The target was a CMP/dCMP-type deaminase domain-containing protein from unclassified Caudoviricetes.

Target sequence: MTPTQLCRYAATGSRDPSTKVGAVVTNADGLIVGGGFNDFPPGIPDHWWEDRELKYRGVVHAEANAILEAGRFHCLGGTIYVSAHPCRDCAKLIVASGLKKVVCPSGPWRDDPAIIATVNDAAELLQLCGIEMEEIGE

Starting nanobody (VHH), numbered sequentially: QVQLQESGGGLVQAGGSLRLSCAASAALSSFSAVGWYRQAPGKERAAAAAAFGGGATIAADSVKGRFTISRDNAKNTVYLQMNSLKPEDTAVYYCAAADRYDPNKSYWGQGTQVTVSS

Computed backbone of the complex, before any changes:
């Protein structure tokens, strides 16, 4: 099982009824040092999953959860594998964490102007900051 | 220097179970992550399961519901419980750990053979 396959499996843990995303962080030696999926932090009620506005207020993206699990120190020089293209905010975290490479599917996960915009912003930021991006097929 | 030693491999019939052990020469709290990796003949080494310092775990899709990683901090030991084994699970299984404080230090065991007969 490659790290790409692992992040797809991690996505199955998500309780999001519409979009399930998983992420895995490896260090420079290829060891898995972090992993996660889009989820609420502890204390958010389950009924928030059923209201789009509340869901978006509470959900932490898979990339963020995986980076938090690895810790910034173990992200230095590493790679993050994501089952969907990162959004703008997750691209900021990827850069700030010291990761050097992102592996993810190409393009937006939905044909929606807001999603297209955040995906384009993310790709621009990653390129500007010298983060290698490897886009893969489904 | 930290050493990891695997044990518990062997020959088992399909549908059977094995429990692999990884004994560490240091406290498990000295690692940010400990995981199990496997390499089948003619294939690249691939992750099977990992456990993190915060208690979260992840396992590969091909082993969903069949493999469980756990730890015993008092014995400095990490386990891989493998149930409902299939011939495609046949591989050398390695324990590996990332040092908590040095991101450039990784520790690897020597491996234990798991063979699943049909």
């Amino acid at each position: 099982m490659t790290p790409t396959q692992l992040c797809r499996y991690a996505a199955t843990g998500s309780r999001d009824p519409s979009t399930k995303v998983g992420a895995v962080v490896t260090n420079a030696d290829g060891l898995i040092v972090g992993g996660g999926f889009n989820d609420f932090p502890p204390g958010i009620p389950d009924h928030w999953w059923e209201d789009r506005e509340l869901k978006y207020r509470g959900v932490v993206h898979a990339e963020a959860n995986a980076i938090l699990e690895a810790g910034r120190f173990h992200c230095l020089g590493g790679t993050i594998y994501v089952s969907a293209h990162p959004c703008r905010d997750c691209a900021k975290l990827i850069v700030a964490s010291g990761l050097k490479k992102v592996v993810c599917p190409s393009g937006p996960w939905r044909d929606d102007p807001a999603i297209i915009a955040t995906v384009n912003d993310a790709a621009e930021l990653l390129q500007l900051c010298g983060i290698e991006m490897e886009e893969i097929g489904e | 220097q930290v050493q990891l030693q695997e044990s518990g491999g062997g020959l088992v019939q399909a549908g059977g179970s094995l429990r692999l052990s990884c004994a560490a020469s240091a406290a498990l709290s000295s690692f940010s992550a400990v995981g199990w990796y496997r390499q089948a003949p003619g294939k690249e080494r691939a992750a099977a399961a990992a456990a993190f310092g915060g208690g979260a775990t992840i396992a590969a899709d091909s082993v969903k519901g069949r493999f469980t990683i756990s730890r015993d901090n008092a014995k400095n030991t990490v386990y891989l419980q493998m149930n409902s084994l299939k011939p495609e699970d046949t591989a050398v299984y390695y324990c590996a750990a990332a040092d908590r404080y040095d991101p450039n230090k990784s520790y690897w065991g020597q491996g234990t053979q798991v063979t699943v007969s049909s």

All structures and binding changes described here were predicted by a computational model, not measured.

The first mutant carried R100Q in the binder's CDR3, where R100 hydrogen-bonded through its backbone to target H74. The substitution was predicted to be harmless but brought no gain, and the starting design remained the current lead. Q100 kept the bond, probably because a main-chain contact depends little on the side chain.

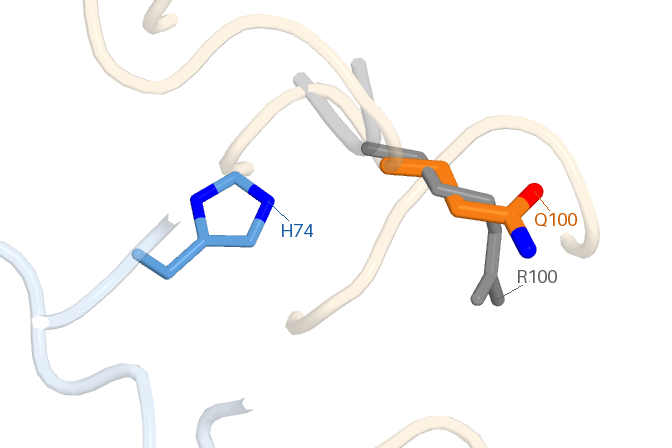
R100Q beside target H74, with the old side chain in gray, the new one in orange and the target in blue. The close-ups each come from a single predicted structure, whose polar contacts are dashed; the text goes by what most predictions agree on, which may be fewer bonds.

F52Q+G53R altered CDR2, where F52 lay against target I32, V33, G34, G35 and E69, and G53 grazed E69. The pair was predicted to be neutral and was not kept. Q52 retained only target V33 and E69, and R53 found no stable partner; the contacts did not explain why the smaller footprint cost nothing.

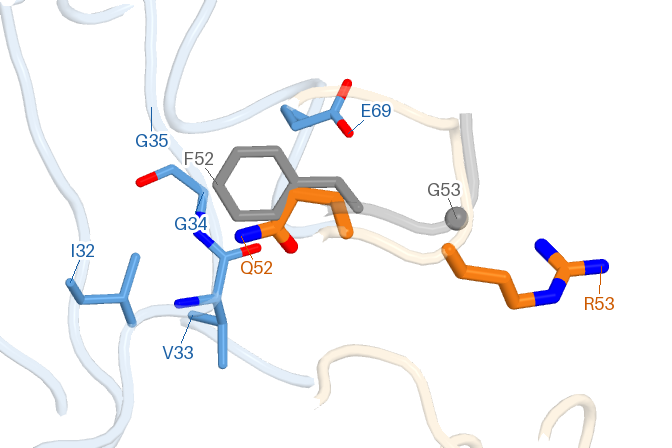
F52Q+G53R with target I32 to G35 and E69.

D99L replaced a CDR3 aspartate whose backbone hydrogen-bonded to target H74. This was predicted to be harmful and was dropped. The mutant could not be placed reliably, so the cause was uncertain, although the aspartate may have supported the loop's shape.

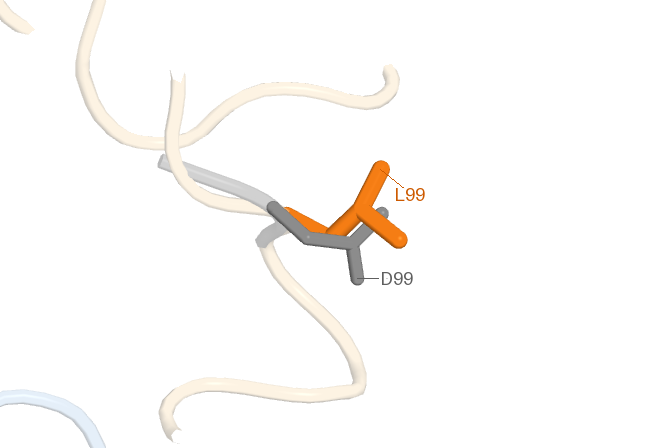
D99L, with no target residue near enough to be drawn.

Y101F removed the hydroxyl from a CDR3 tyrosine that only brushed target F73 and H74. Predicted to be harmless, it left the current lead unchanged. F101 stayed in marginal contact with target F73, suggesting that the hydroxyl contributed little.

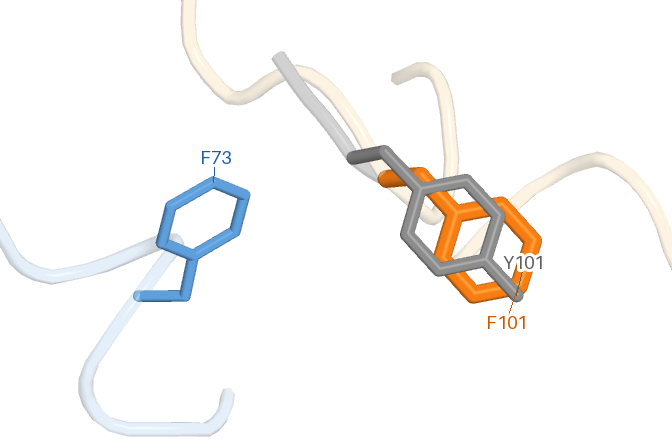
Y101F near target F73.

In D102V+P103I, also in CDR3, the original aspartate skimmed target F73 and H74, and the proline rested on F73. The predicted effect was neutral, and neither substitution was retained. V102 had no consistent contact, I103 reached target F73 and L76, and the backbone of binder G54 gained a hydrogen bond to target E69. Added contacts thus did not guarantee a better prediction.

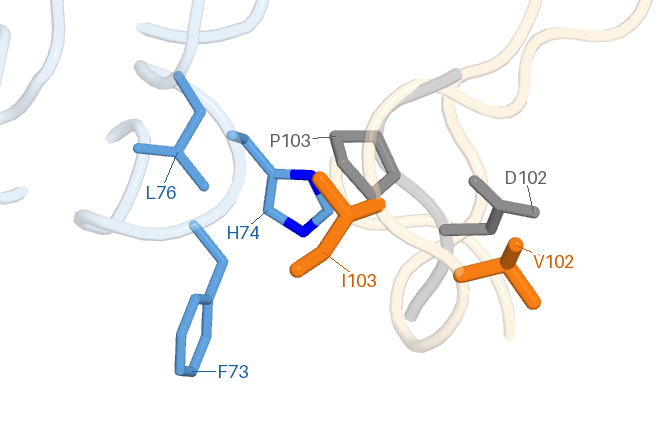
D102V+P103I with target F73, H74 and L76.

F52Y added a hydroxyl to the CDR2 ring covering target I32 to G35 and E69. It was predicted to be helpful, and this mutant became the current lead. Y52 covered the same residues, while binder D99 lost its backbone bond to target H74. These contacts did not account for the gain, though a hydroxyl might suit the accessible backbone of the two target glycines.

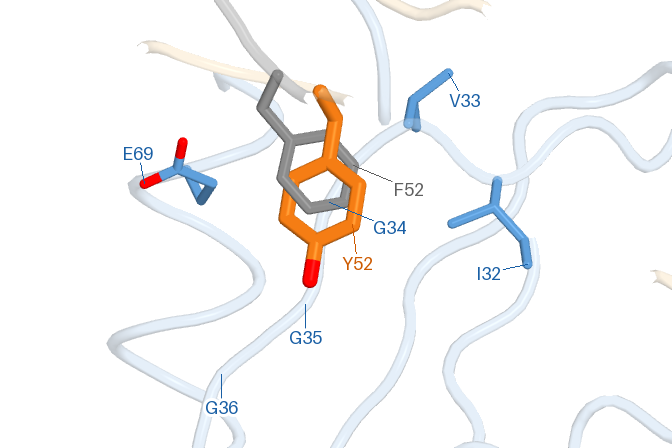
F52Y with target I32 to G36 and E69.

A33Y enlarged a CDR1 alanine that sat against target V33. The model predicted it to be strongly harmful, and it was discarded. No dependable binding arrangement emerged, plausibly because an aromatic ring could not fit where a methyl group had met the target strand.

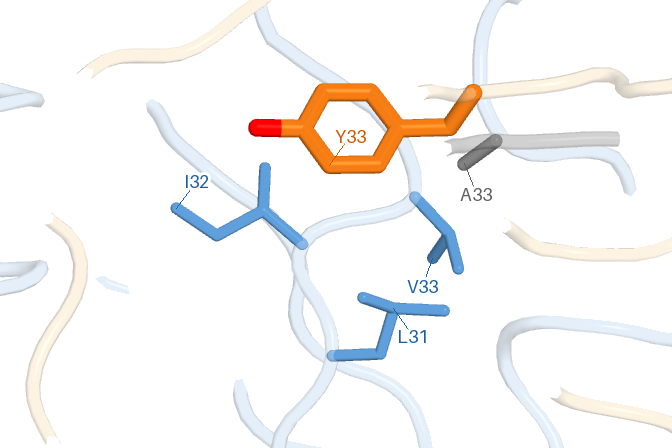
A33Y with target L31, I32 and V33.

S32Q+A98V changed two loops. In CDR1, S32 touched and hydrogen-bonded to target H74; in CDR3, A98 only just reached target N27, L31 and V33. Together the substitutions were predicted to be helpful, and both joined F52Y in the current lead. Q32 hydrogen-bonded to the backbone of target V33, E69 and A70 and lay against V33 and H74, while V98 settled onto target L31 and V33. Binder D99 regained its bond to target H74, which binder P103 now also touched, but binder S106 lost its bonds to target N27 and D29 and its close contact with D29. The longer amide and the fuller hydrophobic packing could each have helped, and their shares could not be separated.

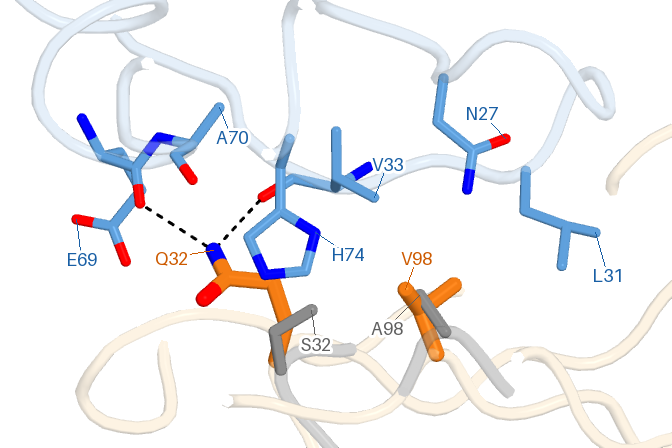
S32Q+A98V with target N27, L31, V33, E69, A70 and H74.

G53L placed a side chain on a CDR2 glycine whose backbone, in the current lead, hydrogen-bonded to target E69. It was predicted to be very harmful and was rejected. The modelled complex was too uncertain to assign contacts. Leucine may have disturbed the loop geometry that allowed this bond, which was absent when arginine was tolerated here earlier.

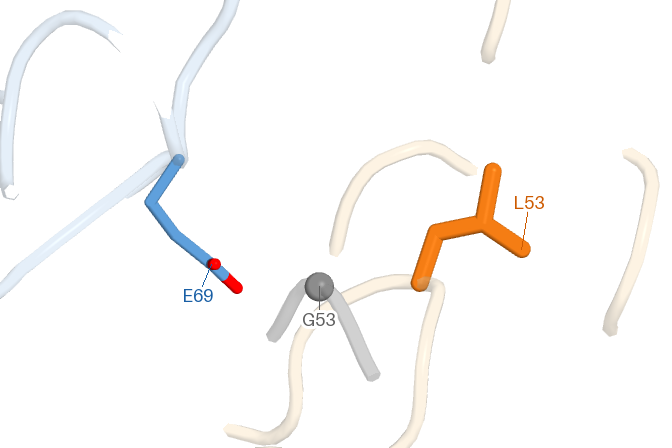
G53L beside target E69.

Q32W+G53R changed the same glycine together with the binder glutamine that bonded to the backbone of target V33, E69 and A70. A severely harmful effect was predicted, so the current lead stood. The mutant had no trustworthy placement. Tryptophan could not have reproduced the amide's bonding pattern, but arginine might also have disrupted CDR2, and neither could be blamed alone.

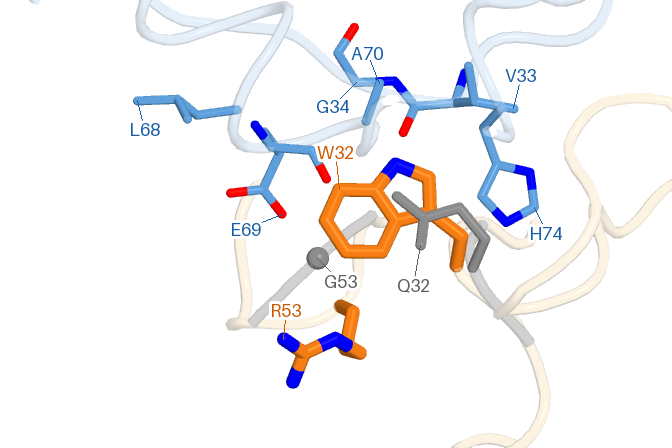
Q32W+G53R laid onto the earlier design's pose, with target V33, G34, L68, E69, A70 and H74.

S106N exchanged a CDR3 serine that by then made only glancing contact with target D29 and L31. This single substitution was predicted to be helpful and was added to the current lead. N106 hydrogen-bonded to target N27 and D29 and leaned on L31, although binder G54 lost a backbone bond to target E69. The longer polar side chain probably helped by recovering the partners that serine had held in the starting design.

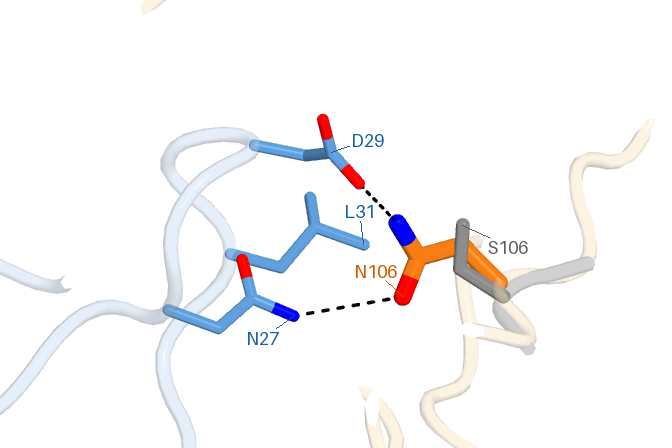
S106N with target N27, D29 and L31.

A33P+Y52P put prolines into CDR1 and CDR2. In the current lead, A33 lightly touched target I32 and V33, while Y52 covered target I32 to G35 and E69 and now also hydrogen-bonded to the G34 and G35 backbone. The combination was predicted to be highly harmful and was set aside. P33 met target V33, but P52 kept only target G35. Binder V98 gained target H74, whereas binder Q32, I58 and A96 lost packing against target A70, L6 and L31, respectively. Removal of the ring, backbone strain from either proline, or both may have loosened the interface.

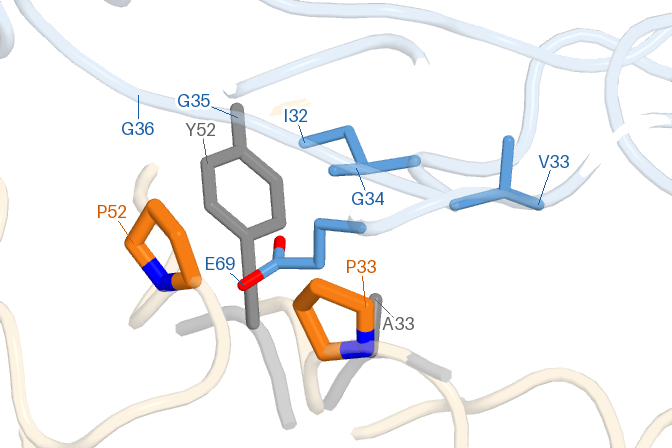
A33P+Y52P with target I32 to G36 and E69, the old binder laid onto the new pose.

A59P+N106Y replaced a CDR2 alanine at the fringe of target L6 and Y9, along with the asparagine bonded to target N27 and D29. This mutant was predicted to be markedly harmful and was not pursued. Its position on the target was unresolved. Tyrosine may have been too bulky for the polar target loop, or proline may have distorted the binder's backbone.

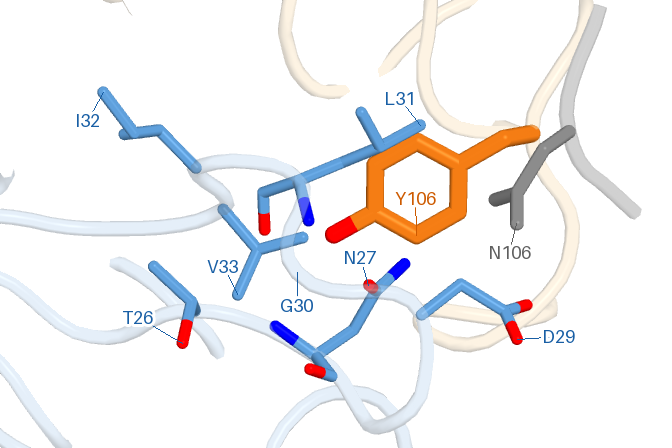
N106Y with target N27, D29, L31 and their neighbours, the mutant laid onto the earlier design's pose.

P103Y introduced an aromatic ring where the CDR3 proline rested on target F73 and H74. It was predicted to be harmless, without enough benefit to be kept. Y103 held both contacts, and binder Q32 lost its packing against target A70. The larger ring apparently offered this patch little beyond what proline supplied.

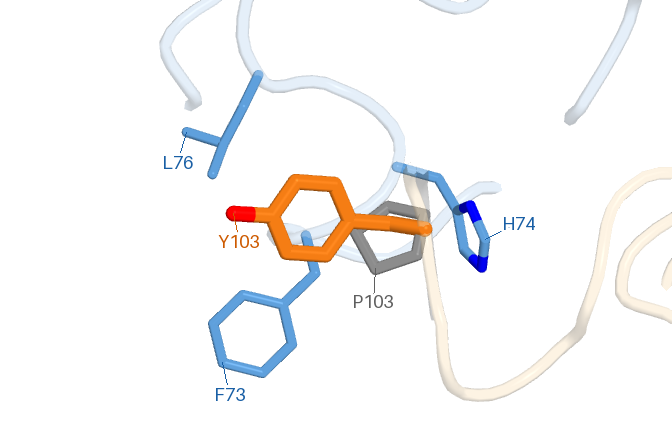
P103Y with target F73, H74 and L76.

V98I+P103R altered two CDR3 packing residues, the valine on target L31 and V33 and the proline on target F73 and H74. The pair was predicted to be strongly harmful and was dropped. The binder shifted, leaving I98 just within reach of target I32 and R103 of target H74. Binder Q32, Y52 and A96 lost packing against target A70, I32 and L31, respectively. Crowding by isoleucine or a charge beside the target's aromatic rings could have caused the displacement.

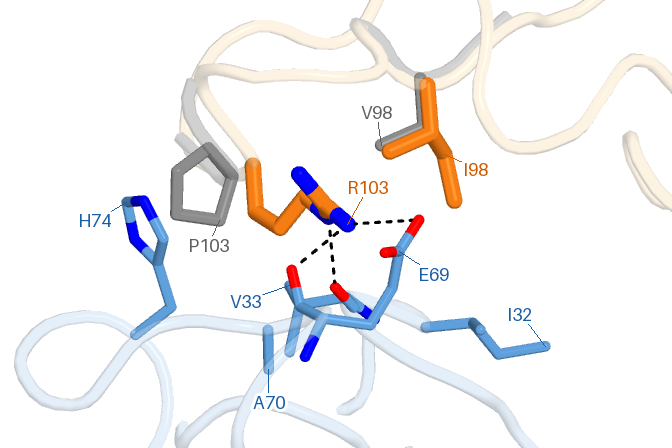
V98I+P103R with target I32, V33, E69, A70 and H74, the old binder laid onto the new pose.

G53I changed the CDR2 glycine, which in the current lead no longer had a persistent target contact. The prediction was neutral, and glycine was retained. I53 merely grazed target E69. The contrast with G53L suggested that bulk was tolerated when this backbone was not bonded to the target, although the side chains also differed in shape.

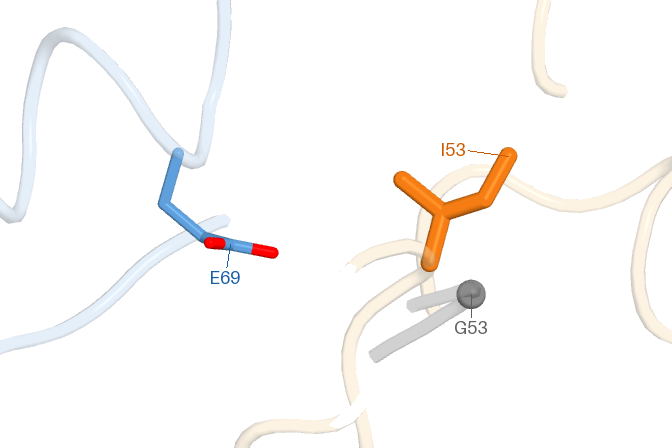
G53I near target E69.

Y52R+I58L replaced two CDR2 residues: the tyrosine that covered target I32 to G35 and E69 and bonded to the glycine backbones, and the isoleucine lying on target L6 and A10. The exchange was predicted to be harmless but did not displace the current lead. R52 formed a salt bridge with target E69, L58 moved onto target G34, G35 and E69, and binder Q32 lost packing against target A70. The charge pair and the relocated leucine may together have offset the missing ring.

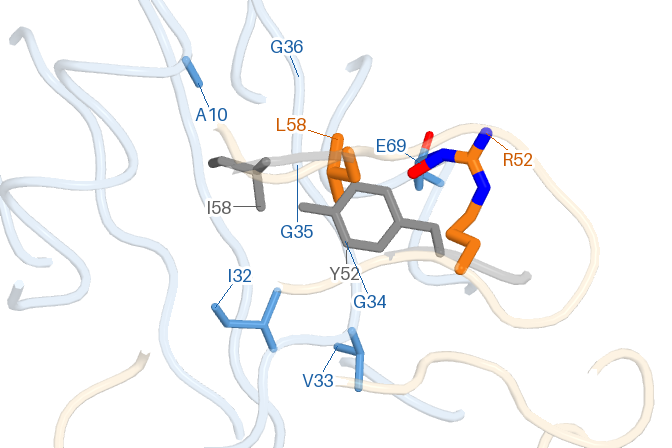
Y52R+I58L with target A10, I32 to G36 and E69.

The best design overall carried S32Q+F52Y+A98V+S106N. It was predicted to bind far better than the starting nanobody, with moderate confidence in the modelled interface.

Final sequence: QVQLQESGGGLVQAGGSLRLSCAASAALSSFQAVGWYRQAPGKERAAAAAAYGGGATIAADSVKGRFTISRDNAKNTVYLQMNSLKPEDTAVYYCAAVDRYDPNKNYWGQGTQVTVSS

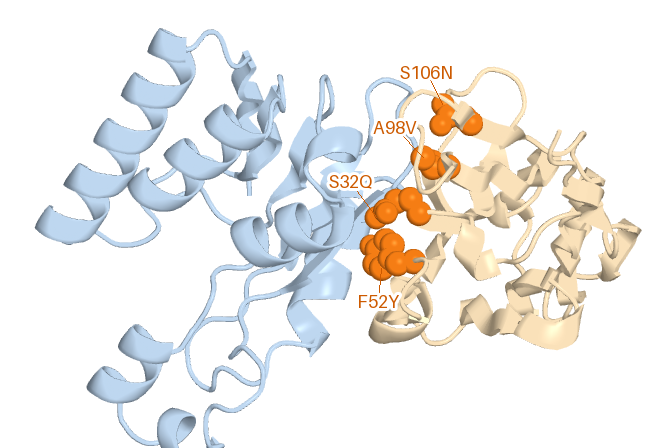
The whole final complex, with the target in pale blue, the binder in pale orange and side chains that differ from the start as orange spheres.

Overall, the predictions favored hydrophobic cover of target L31, I32 and V33, bordered by hydrogen bonds. Binder Y37, A96, V98 and W108 surrounded target L31, and binder A50 and Y52 covered target I32. Tyrosine was preferred to phenylalanine at binder position 52, where it could both pack and bond to the target backbone, although arginine paired with L58 did about as well. The predictions also favored an amide at binder position 106 for target N27 and D29. Glutamine at binder position 32, reaching the backbone of target V33, E69 and A70, was favored jointly with a compact valine at position 98. Binder positions 100 to 103, near target F73 and H74, accepted several substitutions without gain.

The predictions disfavored a bulky ring at binder position 33, leucine at 99, and leucine at 53 while that backbone engaged target E69. Q32W+G53R, A33P+Y52P, A59P+N106Y and V98I+P103R were also combinations to avoid, each placing bulk, charge or proline at positions that carried the modelled interface.